User: The target is Can f 2, a minor dog allergen of the lipocalin family, possibly shown as a single domain. Target sequence: MQFLLLTVGLALLCGLQAQEESHEEPQENLEELSGIWYTAALASNNSALIEPGGHFRVFVNSLSAKDGNLNGEMLIPQEDGCEKVSLTVYKTETDNKFELEFWGQGDFYLKEAQPKQYLILYIVNHYNGETSLVANLLVRDPSTQQDFLQTFESACEDLGLRQDQIVVLNSGDRCDSFRD
The binder is an antibody Fv, with a heavy chain (HC) and a light chain (LC). Starting HC and LC: VH: QVQLQQSDAELVKPGASVKISCKASGYSITSNQMHWVKQKPEQGLEWIGYIFAVTDYTKYNEKFKGKATLTADKSSSTAYMQLNSLTSEDSAVYFCKMNDYDYWGQGTTLTVSS VL: DIVMTQSQKFMSTSLGNRVSVTCKASQNVLNLLAWFQQKPGQSPKTLIYSASTRYSGVPDRFTGSGSGTDFTLTINNVQSEDLAEYFCQQYRSSPRTFGGGTKLEIK

Here is the predicted structure of the unmutated complex.
């Protein structure tokens, strides 16, 4: 009797843990976005922001989630190489919306997330009374970036960005030699 | 706290036009798409389109091109939908919605009566 | 247009039960799928976005699952306030399209 009850109790605990681990899809949460990312493409209705020397021509090295905020380690082109800079986007009371203070005041949005493959995000930036949109395609693996360019083009159209406002990046464009 | 406040119910005659407003508070309409959705009893929900002011962009369901016109006033944080050439088929509740899923307005009932 | 099909238009259940509402897309919509709840006489309210992410303030008895073309909203431990109509919406493509709705009655 008591021996059987102990074995049944252990089986129930294992079963409950297996059920929790067997949830078929991960609930999307910010921690799933943590880790290494590569910036595959940029888009903007203000091309100066994403051309060489532009304030938003910056590249993600990694993301890390903490306390509902998202910290980015960014690679920023310089005359003689690239500089690593830490940025944090802060949660708001609206789910998928964050606030960013960088060059001006930005509203940061997660538009599409496939955490093991790609991330599409955009920033509505306010600077000196002007408002501009910058969209980013991030990929986990640069060798797969071609697989997601059509998806990014469709997301950009949905944001009112034309295909000629998209810049596709390669390894030499995004400071890949400066990664750890 | 984000709120979407829509204009009051309308009773109008066939052939007229109506302009429904949706005022956003606690959130900027410049930074967000404002979507519009039609609901008729027993017919479910139909997406009309959206306006995204930052890119000066509107997208319409083809079914509503010519029927609906979407505009926005950034200074008052208010989006508008004008419906033209009204018929009884346009009688419905109309919702504004911020982005694809964030917030819904309370709805505006339109009755087109002859 | 991507057609969203909710094959069960009406469902009836008892308090405390588990119910599943299904939604099928005519084309792959990835995880770009939301679930809404509309109580009688009210505007819709967002339950789930990105197929499986609960919107802030939604009880964890509501869960979303699926990707691609087949999606499920599961309501565990059904409560009396869950009397509502439930809609899915795809937002991968324009026009955005909704399922026809599933009305949940509670005995």
């Amino acid at each position: 009797m008591q021996f059987l009850l102990l074995t049944v109790g252990l089986a129930l605990l294992c079963g409950l843990q297996a059920q929790e681990e067997s949830h078929e899809e991960p609930q999307e949460n910010l921690e799933e976005l943590s880790g290494i990312w590569y910036t595959a493409a940029l888009a903007s209705n203000n091309s100066a922001l994403i051309e060489p020397g532009g304030h938003f021509r910056v590249f993600v090295n990694s993301l890390s989630a903490k306390d509902g905020n998202l910290n980015g380690e960014m690679l920023i082109p310089q005359e003689d190489g690239c500089e690593k800079v830490s940025l944090t986007v802060y949660k708001t009371e609206t789910d998928n919306k964050f606030e960013l203070e960088f060059w001006g005041q930005g509203d940061f949005y997660l538009k599409e997330a496939q955490p093991k493959q790609y991330l599409i995000l955009y920033i509505v930036n306010h600077y000196n009374g002007e408002t501009s949109l910058v969209a980013n395609l991030l990929v986990r693996d640069p060798s797969t970036q071609q697989d997601f360019l059509q998806t990014f083009e469709s997301a950009c159209e949905d944001l009112g960005l034309r295909q000629d406002q998209i810049v596709v990046l390669n390894s030499g464009d995004r400071c890949d030699s400066f990664r750890d | 706290q984000v709120q979407l406040q829509q204009s009051d119910a309308e009773l109008v005659k066939p052939g007229a036009s109506v302009k429904i407003s949706c005022k956003a508070s606690g959130y900027s309409i410049t930074s967000n798409q404002m979507h519009w959705v039609k609901q008729k009893p027993e017919q479910g929900l139909e997406w009309i389109g959206y306006i995204f002011a930052v890119t000066d962009y509107t997208k319409y369901n083809e079914k509503f091109k010519g029927k609906a016109t979407l505009t926005a006033d950034k200074s008052s944080s208010t989006a508008y939908m004008q419906l033209n050439s009204l018929t009884s088929e346009d009688s419905a509740v109309y919702f504004c919605k911020m982005n694809d899923y964030d917030y819904w307005g309370q709805g505006t009932t339109l009755t087109v009566s002859s | 247009d991507i057609v969203m099909t909710q094959s069960q238009k009406f469902m009836s259940t008892s308090l405390g039960n588990r119910v599943s509402v299904t939604c099928k897309a005519s084309q792959n919509v990835l995880n770009l799928l939301a679930w809404f709840q509309q109580k009688p006489g009210q505007s819709p309210k967002t339950l789930i976005y990105s197929a499986s992410t609960r919107y802030s303030g939604v009880p964890d008895r509501f869960t979303g699952s699926g990707s691609g073309t087949d999606f499920t909203l599961t309501i565990n431990n059904v409560q009396s306030e869950d009397l509502a109509e439930y809609f899915c919406q795809q937002y991968r493509s324009s026009p955005r399209t909704f399922g026809g709705g599933t009305k949940l009655e509670i005995k």
Which part of the target does the binder face?

Advisor: Residues are numbered sequentially along each chain shown, and HC and LC always mean the binder. The target's site is rich in acid. One loop runs T92, E93, T94, D95, N96, another stretch spans E25 to N29, and a helix offers E157, D158 and L159. Between them lie strand residues, some polar or charged (K97, D107, Y109, K111), others greasier (Y122, V124, L133). In the starting model, HC mostly covers the strands, the helix and part of the T92–N96 loop, while LC reaches D95, E28 and the strand around E112. Every structure and every verdict on binding here comes out of a computation; none is a laboratory measurement.

User: Take the starting design as the parent. HC Y103 sits in CDR-H3, against the target's T94. Pick the right word for the HC Y103W variant's predicted binding: stronger or weaker?

Advisor: Stronger, by prediction. Y103 hydrogen-bonds to the target's T94 and lies against it, and W103 does both too. Nearby, HC D102 now touches N96, and LC Y55 gains a hydrogen bond to the backbone of D95. Tryptophan's larger aromatic surface, which still carries a polar NH, probably suits this spot. Y103W joins the parent.

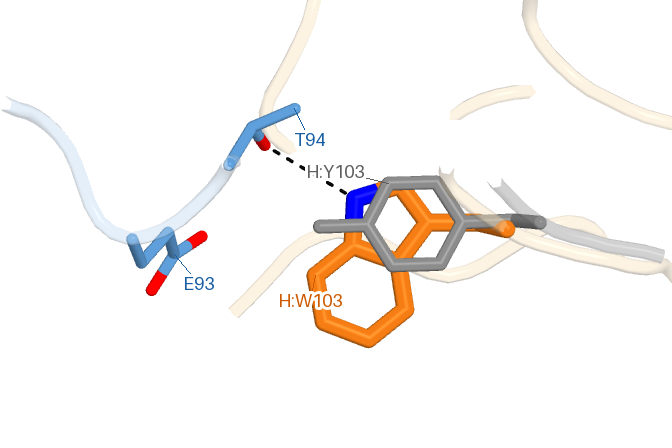
HC Y103W beside the target's E93 and T94, with the old side chain in gray, the new one in orange and the target's residues in blue. Here and below, any dashes link polar atoms that lie close in one sampled model; the description keeps to bonds found in a majority of the models.

User: HC T30, in CDR-H1, rests on the target's T131. Does T30R weaken or strengthen the binder's predicted grip?

Advisor: It weakens it, and by a wide margin in the prediction. The small threonine makes a modest contact with T131. The model cannot place R30 with confidence, so no new contact can be read from it. A long, charged side chain may simply be a poor replacement for a small one here. The parent keeps T30.

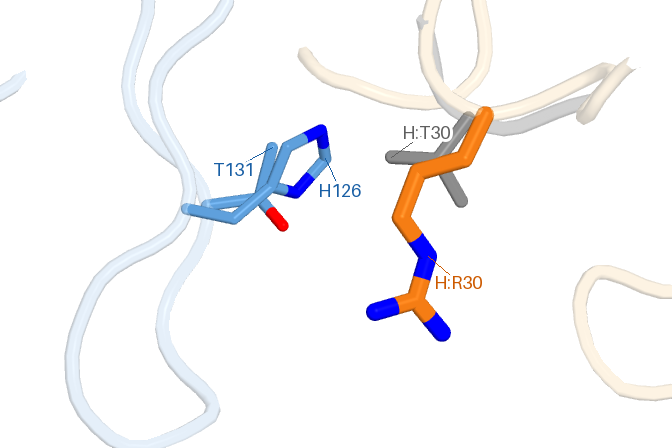
HC T30R, shown with the target's H126 and T131.

User: Now HC Y101 in CDR-H3, next to the target's N96. Does Y101Q hurt or help predicted binding?

Advisor: Hurts, severely, according to the model. Y101 both hydrogen-bonds to N96 and lies against it; Q101 only grazes it. The whole pose moves as well. LC Y49 picks up contact with N96, but HC T30 leaves T131, HC S31 loses its hydrogen bond to H126, and HC V54 leaves L133. Glutamine is polar but has no aromatic ring, which is a likely part of the loss. Y101 stays in the parent.

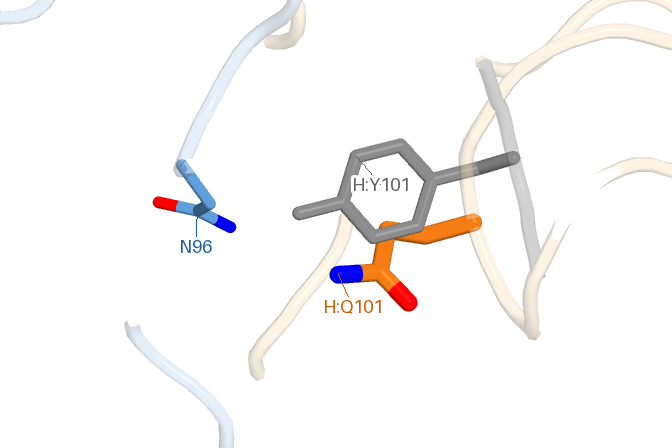
HC Y101Q at the target's N96.

User: HC S31, in CDR-H1, faces the target's D107. An arginine there could pair with the acid. Is the S31R variant's predicted binding stronger or weaker?

Advisor: Much weaker, as modelled, even though the salt bridge with D107 does form. In the parent, S31 hydrogen-bonds to D107 and H126, touches D107 and V124, and makes a backbone hydrogen bond to Y109. R31 keeps a hydrogen bond to H126 and touches V124 and H126, but the backbone bond to Y109 is gone. The pose shifts, and contacts at the far side go too: HC Q1 with E93, and HC D102 with T94 and N96. Arginine's bulk probably costs more than its charge returns. The parent is unchanged.

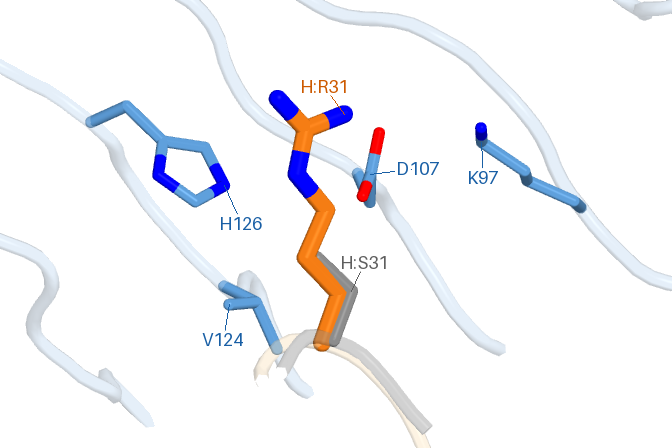
HC S31R near the target's K97, D107, V124 and H126, with the old binder laid onto the new pose.

User: LC Y55 in CDR-L2 sits on the target's D95. Y55F removes only a hydroxyl. Does that weaken or strengthen the predicted grip?

Advisor: Weakens it, and the predicted drop is large. Y55 hydrogen-bonds to the backbone of D95 and rests against that residue. F55 can't make the bond and hardly meets D95 at all. HC W103 also loses its hydrogen bond and its contact with T94, and HC D102 leaves N96. As the hydroxyl is the only thing removed, it appears to matter a good deal at this polar loop. Y55 remains.

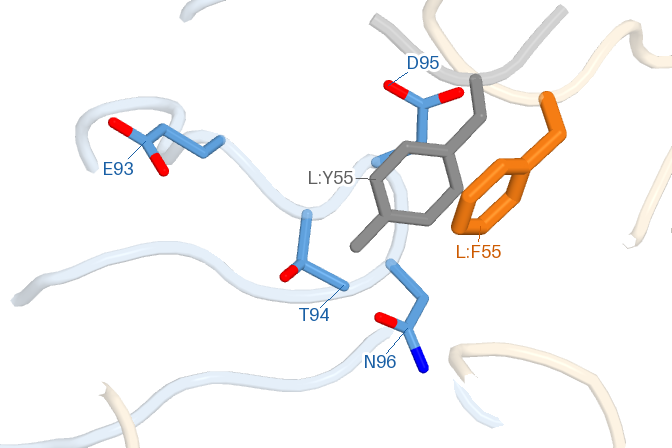
LC Y55F with the target's E93, T94, D95 and N96.

User: What about two edits together, HC Y101F + LC Y55H? Do they help or hurt predicted binding?

Advisor: They hurt, though the predicted loss is less drastic than for Y55F alone. F101 still lies against the target's N96 but without tyrosine's hydrogen bond. H55 still touches D95, again without the bond to its backbone. The pose shifts, HC W103 loses its contacts with T94, and LC Y49 loses its hydrogen bond to D95. Fewer polar links to the loop may explain the result, but the pair can't show how much each edit contributes. Neither is kept.

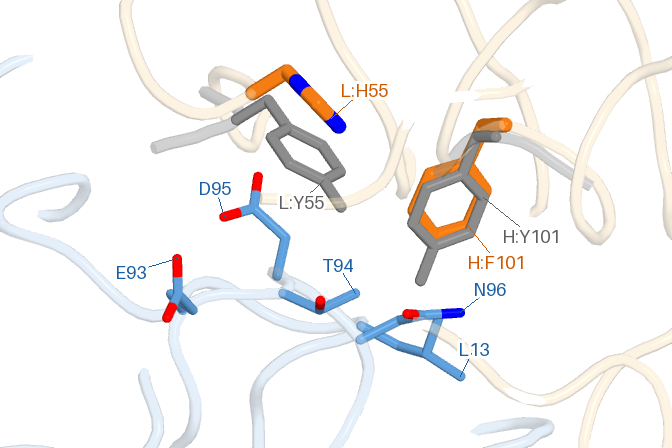
HC Y101F and LC Y55H around the target's L13, E93, T94, D95 and N96.

User: Back to HC S31, this time with a neutral side chain. Is S31Q predicted to bind more strongly or more weakly?

Advisor: Far more weakly. Q31 retains the hydrogen bonds to the target's D107 and H126 and the backbone bond to Y109, and it touches V124 and H126. The damage shows elsewhere once the pose moves: HC T30 leaves T131, HC Y57 loses its bond to the backbone of E157, and HC D102 loses one to N96. Glutamine is uncharged, so charge can't be the whole problem at this position; extra length is a plausible one. The parent keeps serine.

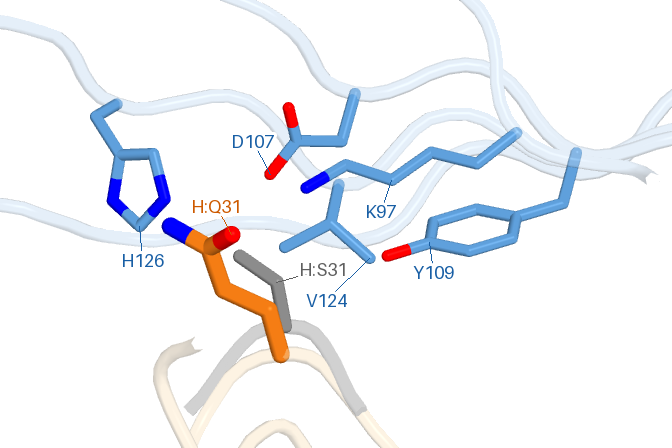
HC S31Q among the target's K97, D107, Y109, V124 and H126.

User: In CDR-L2, LC S52 has no steady contact with the target, while LC S56 bonds to D95. Would S52K + S56R weaken or strengthen the predicted grip?

Advisor: Strengthen it, the model says. S56 makes side-chain and backbone hydrogen bonds to the target's D95. R56 keeps the backbone bond, adds a salt bridge with D95, bonds to the backbones of T92 and E93, and lies against E93, T94 and D95. K52 only brushes E28. With a shift in pose, HC F52 reaches Y122, LC Y49 reaches N96, and LC R54 gains a backbone bond to E28. Some CDR-H1 contacts with T131, Y109 and H126 are lost. Positive charge suits this acidic edge, and most of the new contacts belong to R56, but the two edits aren't tested apart. Both join Y103W in the parent.

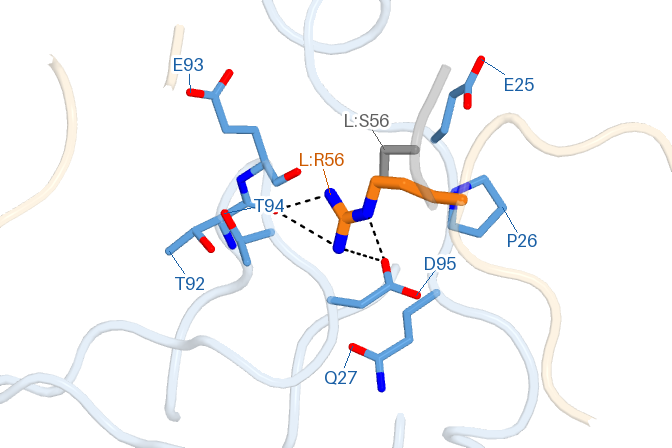
LC S56R with the target's E25, P26, Q27, T92, E93, T94 and D95.

User: HC F52, in CDR-H2, now lies against the target's Y122, L133 and L159. Does F52I hurt or help predicted binding?

Advisor: Hurts, and heavily by this prediction. The phenylalanine spans three greasy or aromatic target residues. I52 has no confidently modelled position, so its contacts can't be described. Isoleucine is also greasy, which suggests that greasiness alone isn't enough and that the flat aromatic ring matters. F52 stays.

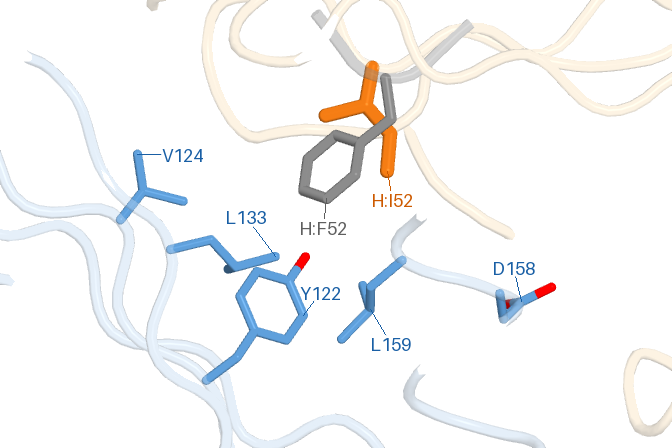
HC F52I near the target's Y122, V124, L133, D158 and L159, with the variant laid onto the earlier design's pose.

User: Next, HC N99L in CDR-H3 with LC R54A in CDR-L2. Is the variant's predicted binding stronger or weaker?

Advisor: Much weaker in the computed ranking. N99 has only marginal contact with the target's Y109 and Y122, and L99 has little more than a touch on Y122. R54 does far more: a salt bridge, a backbone hydrogen bond and close contact, all with E28. A54 loses all of these and just grazes D95. The pose shifts, HC V2 loses E93, and HC S31 no longer rests on D107, though HC N32 gains a bond to Y122. Losing a positive charge beside E28 is a likely contributor, but N99L came along with it, so the blame can't be assigned. The parent is unaltered.

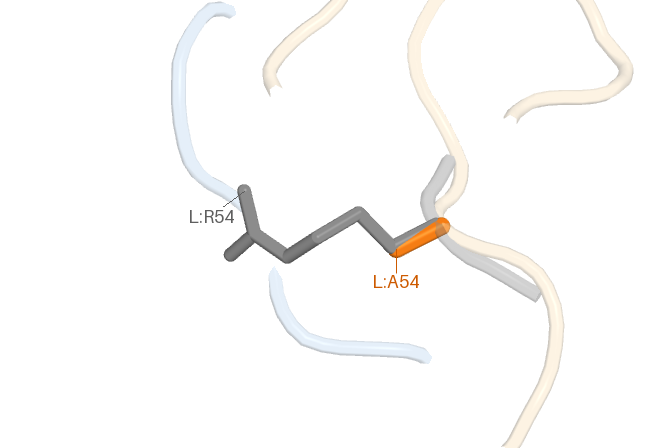
LC R54A, with the old binder laid onto the new pose and no target residue close enough to be drawn.

User: HC Q33 in CDR-H1 bonds to the backbone of the target's D158. Would Q33K, which adds a charge, weaken or strengthen the predicted grip?

Advisor: Weaken it, with a large predicted loss. Locally, K33 looks like a gain: it keeps the bond to the backbone of D158 and adds a salt bridge with that acid. But the pose shifts, and the backbone bonds from HC Q1 and HC V2 to E93 disappear, along with V2's contact there. Those losses may contribute, yet the contacts don't fully explain so large a drop. Q33 is retained.

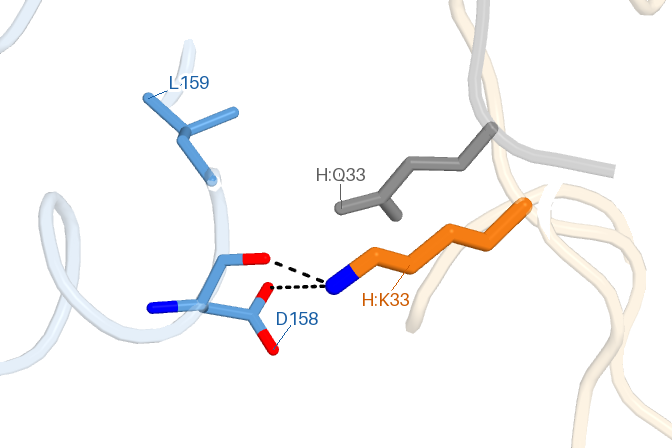
HC Q33K at the target's D158 and L159.

User: HC Y27, also in CDR-H1, lies over the target's T94 and K97. Does Y27I help or hurt predicted binding?

Advisor: It hurts; the predicted loss is clear but not among the heaviest. I27 still covers K97 but no longer reaches T94. HC S31 gains contact with Y109, including a backbone bond, and HC Y57 gains a bond to E157. Against that, HC V54 leaves L133, and LC R54 loses its backbone bond to E28. Isoleucine is smaller and has no aromatic ring, which probably makes it a weaker cover for this patch. The parent holds on to Y27.

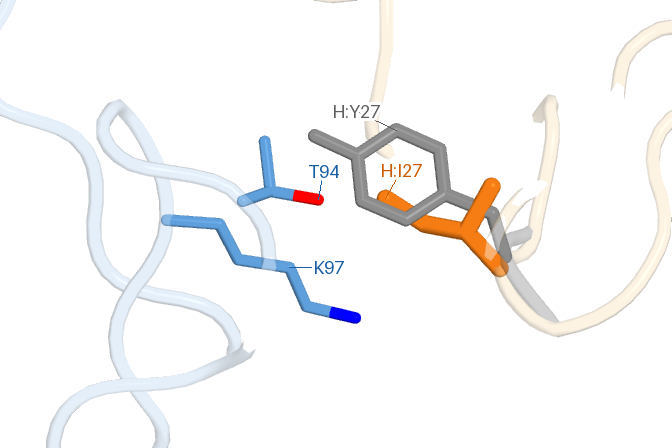
HC Y27I over the target's T94 and K97, with the old binder laid onto the new pose.

User: Suppose HC Y27 and HC F52 both become charged, as Y27R + F52D. Is predicted binding stronger or weaker?

Advisor: Weaker by a long way, the model suggests. Y27 gives up its place over the target's T94 and K97, and F52 its place against Y122, L133 and L159. Neither R27 nor D52 is placed confidently, so no replacement contacts can be read. An acid is an unlikely partner for the greasy surface under position 52. The two edits aren't separated, and neither enters the parent.

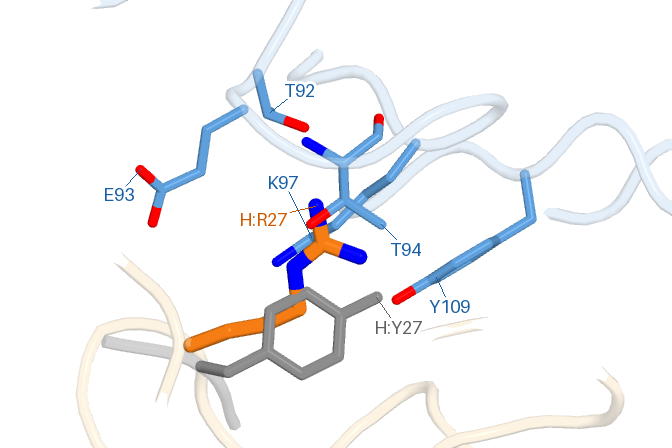
HC Y27R near the target's T92, E93, T94, K97 and Y109, with the variant laid onto the earlier design's pose.

User: HC S31 again, now with a compact greasy side chain. Does S31V weaken or strengthen the predicted grip?

Advisor: Weakens it, again by a large predicted margin. In the current parent, S31 hydrogen-bonds to the target's D107 and touches D107 and V124. V31 has no confident position in the model. Valine is not much larger than serine, but its side chain can't hydrogen-bond to D107, which is a likely reason for the loss. Serine stays.

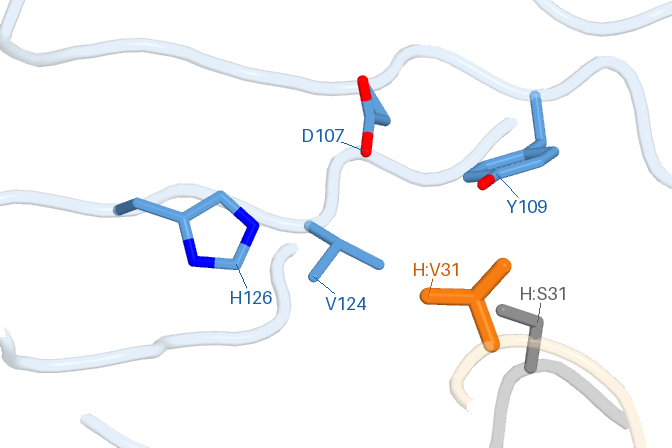
HC S31V near the target's D107, Y109, V124 and H126.

User: Consider HC Y50K + LC Y49F. Y50 bonds to the target's D158, and Y49 to D95. Do the edits help or hurt predicted binding?

Advisor: Hurt, and badly, by the model's estimate. K50 keeps the bond to the backbone of D158 and forms a salt bridge with that residue. F49, without a hydroxyl, loses the bond to D95 and turns up against E112 and A113 instead of D95 and N96. In the shifted pose, HC Q1 and V2 lose their backbone bonds to E93, while HC Y101 gains a bond to the backbone of K111 and HC D102 one to N96. Losing Y49's polar link to D95 may be part of the cost, but the pair leaves that open. Both tyrosines remain.

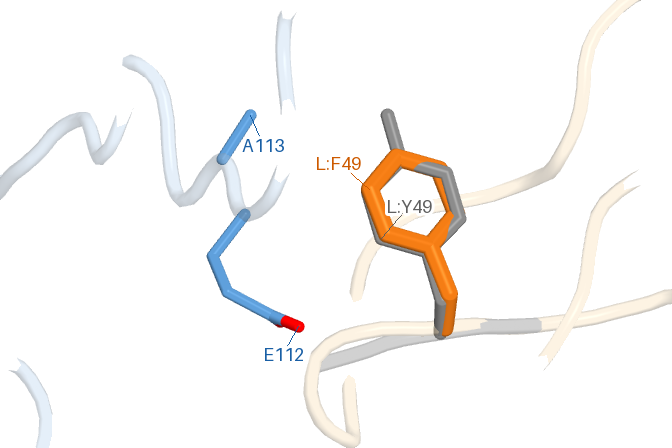
LC Y49F at the target's E112 and A113, with the old binder laid onto the new pose.

User: And HC T55D + LC Y49D? T55, in CDR-H2, touches the target's N45, L133 and G160 and bonds to the backbone of L159. Is the variant's predicted binding stronger or weaker?

Advisor: Much weaker, on the model's reckoning. Neither aspartate has a confident position, so the contacts of T55, and those of Y49 with D95 and N96, have no readable replacement. Setting new negative charge against an already acidic surface probably invites repulsion. Which edit does more harm is unknown, and the parent keeps T55 and Y49.

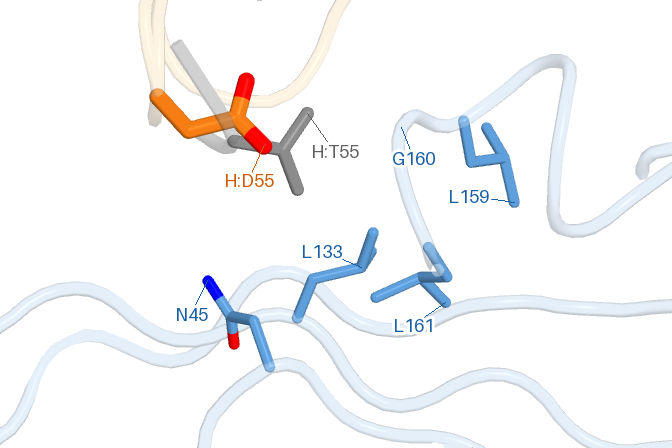
HC T55D near the target's N45, L133, L159, G160 and L161, with the variant laid onto the earlier design's pose.

User: Which design is the best now, and how does it compare with the start?

Advisor: It is the parent carrying HC Y103W, LC S52K and LC S56R, and it is predicted to bind far better than the starting design. Final HC and LC: VH: QVQLQQSDAELVKPGASVKISCKASGYSITSNQMHWVKQKPEQGLEWIGYIFAVTDYTKYNEKFKGKATLTADKSSSTAYMQLNSLTSEDSAVYFCKMNDYDWWGQGTTLTVSS VL: DIVMTQSQKFMSTSLGNRVSVTCKASQNVLNLLAWFQQKPGQSPKTLIYSAKTRYRGVPDRFTGSGSGTDFTLTINNVQSEDLAEYFCQQYRSSPRTFGGGTKLEIK

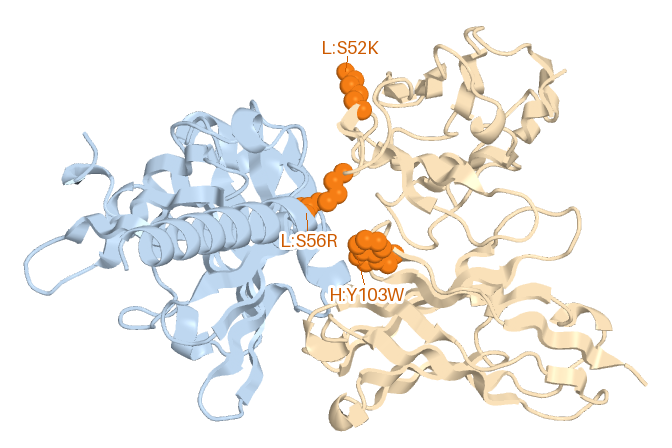
The whole final complex, with the target in pale blue, the binder in pale orange and the side chains that differ from the start as orange spheres.

User: So what does this target want from a binder?

Advisor: The predictions favor aromatic side chains at several fixed points. HC 52 wants phenylalanine against Y122, L133 and L159; isoleucine is not enough. HC 103 does better with tryptophan than tyrosine at T94. HC 27 prefers tyrosine to isoleucine over T94 and K97, and HC 101 needs tyrosine rather than glutamine at N96.

Around D95, the hydroxyl of LC Y55 looks important, since phenylalanine alone costs a great deal. LC Y49 probably matters in a similar way, but it was only changed alongside other residues. Along the acidic edge, basic side chains seem welcome: R56 at D95 and R54 at E28, with the caution that both were tested only in pairs.

HC 31 wants to stay serine, small and able to hydrogen-bond to D107. Arginine, glutamine and valine are all predicted to be much worse. HC T30 and Q33 are also best left alone on this evidence.

What to avoid is new acid facing this acidic surface, a doubt-tinged lesson because aspartates appeared only in pairs, and the assumption that any salt bridge helps. S31R and Q33K each gain one with a target acid, yet both are predicted to bind far worse. A new charge seems to pay only where the rest of the interface can stay in place.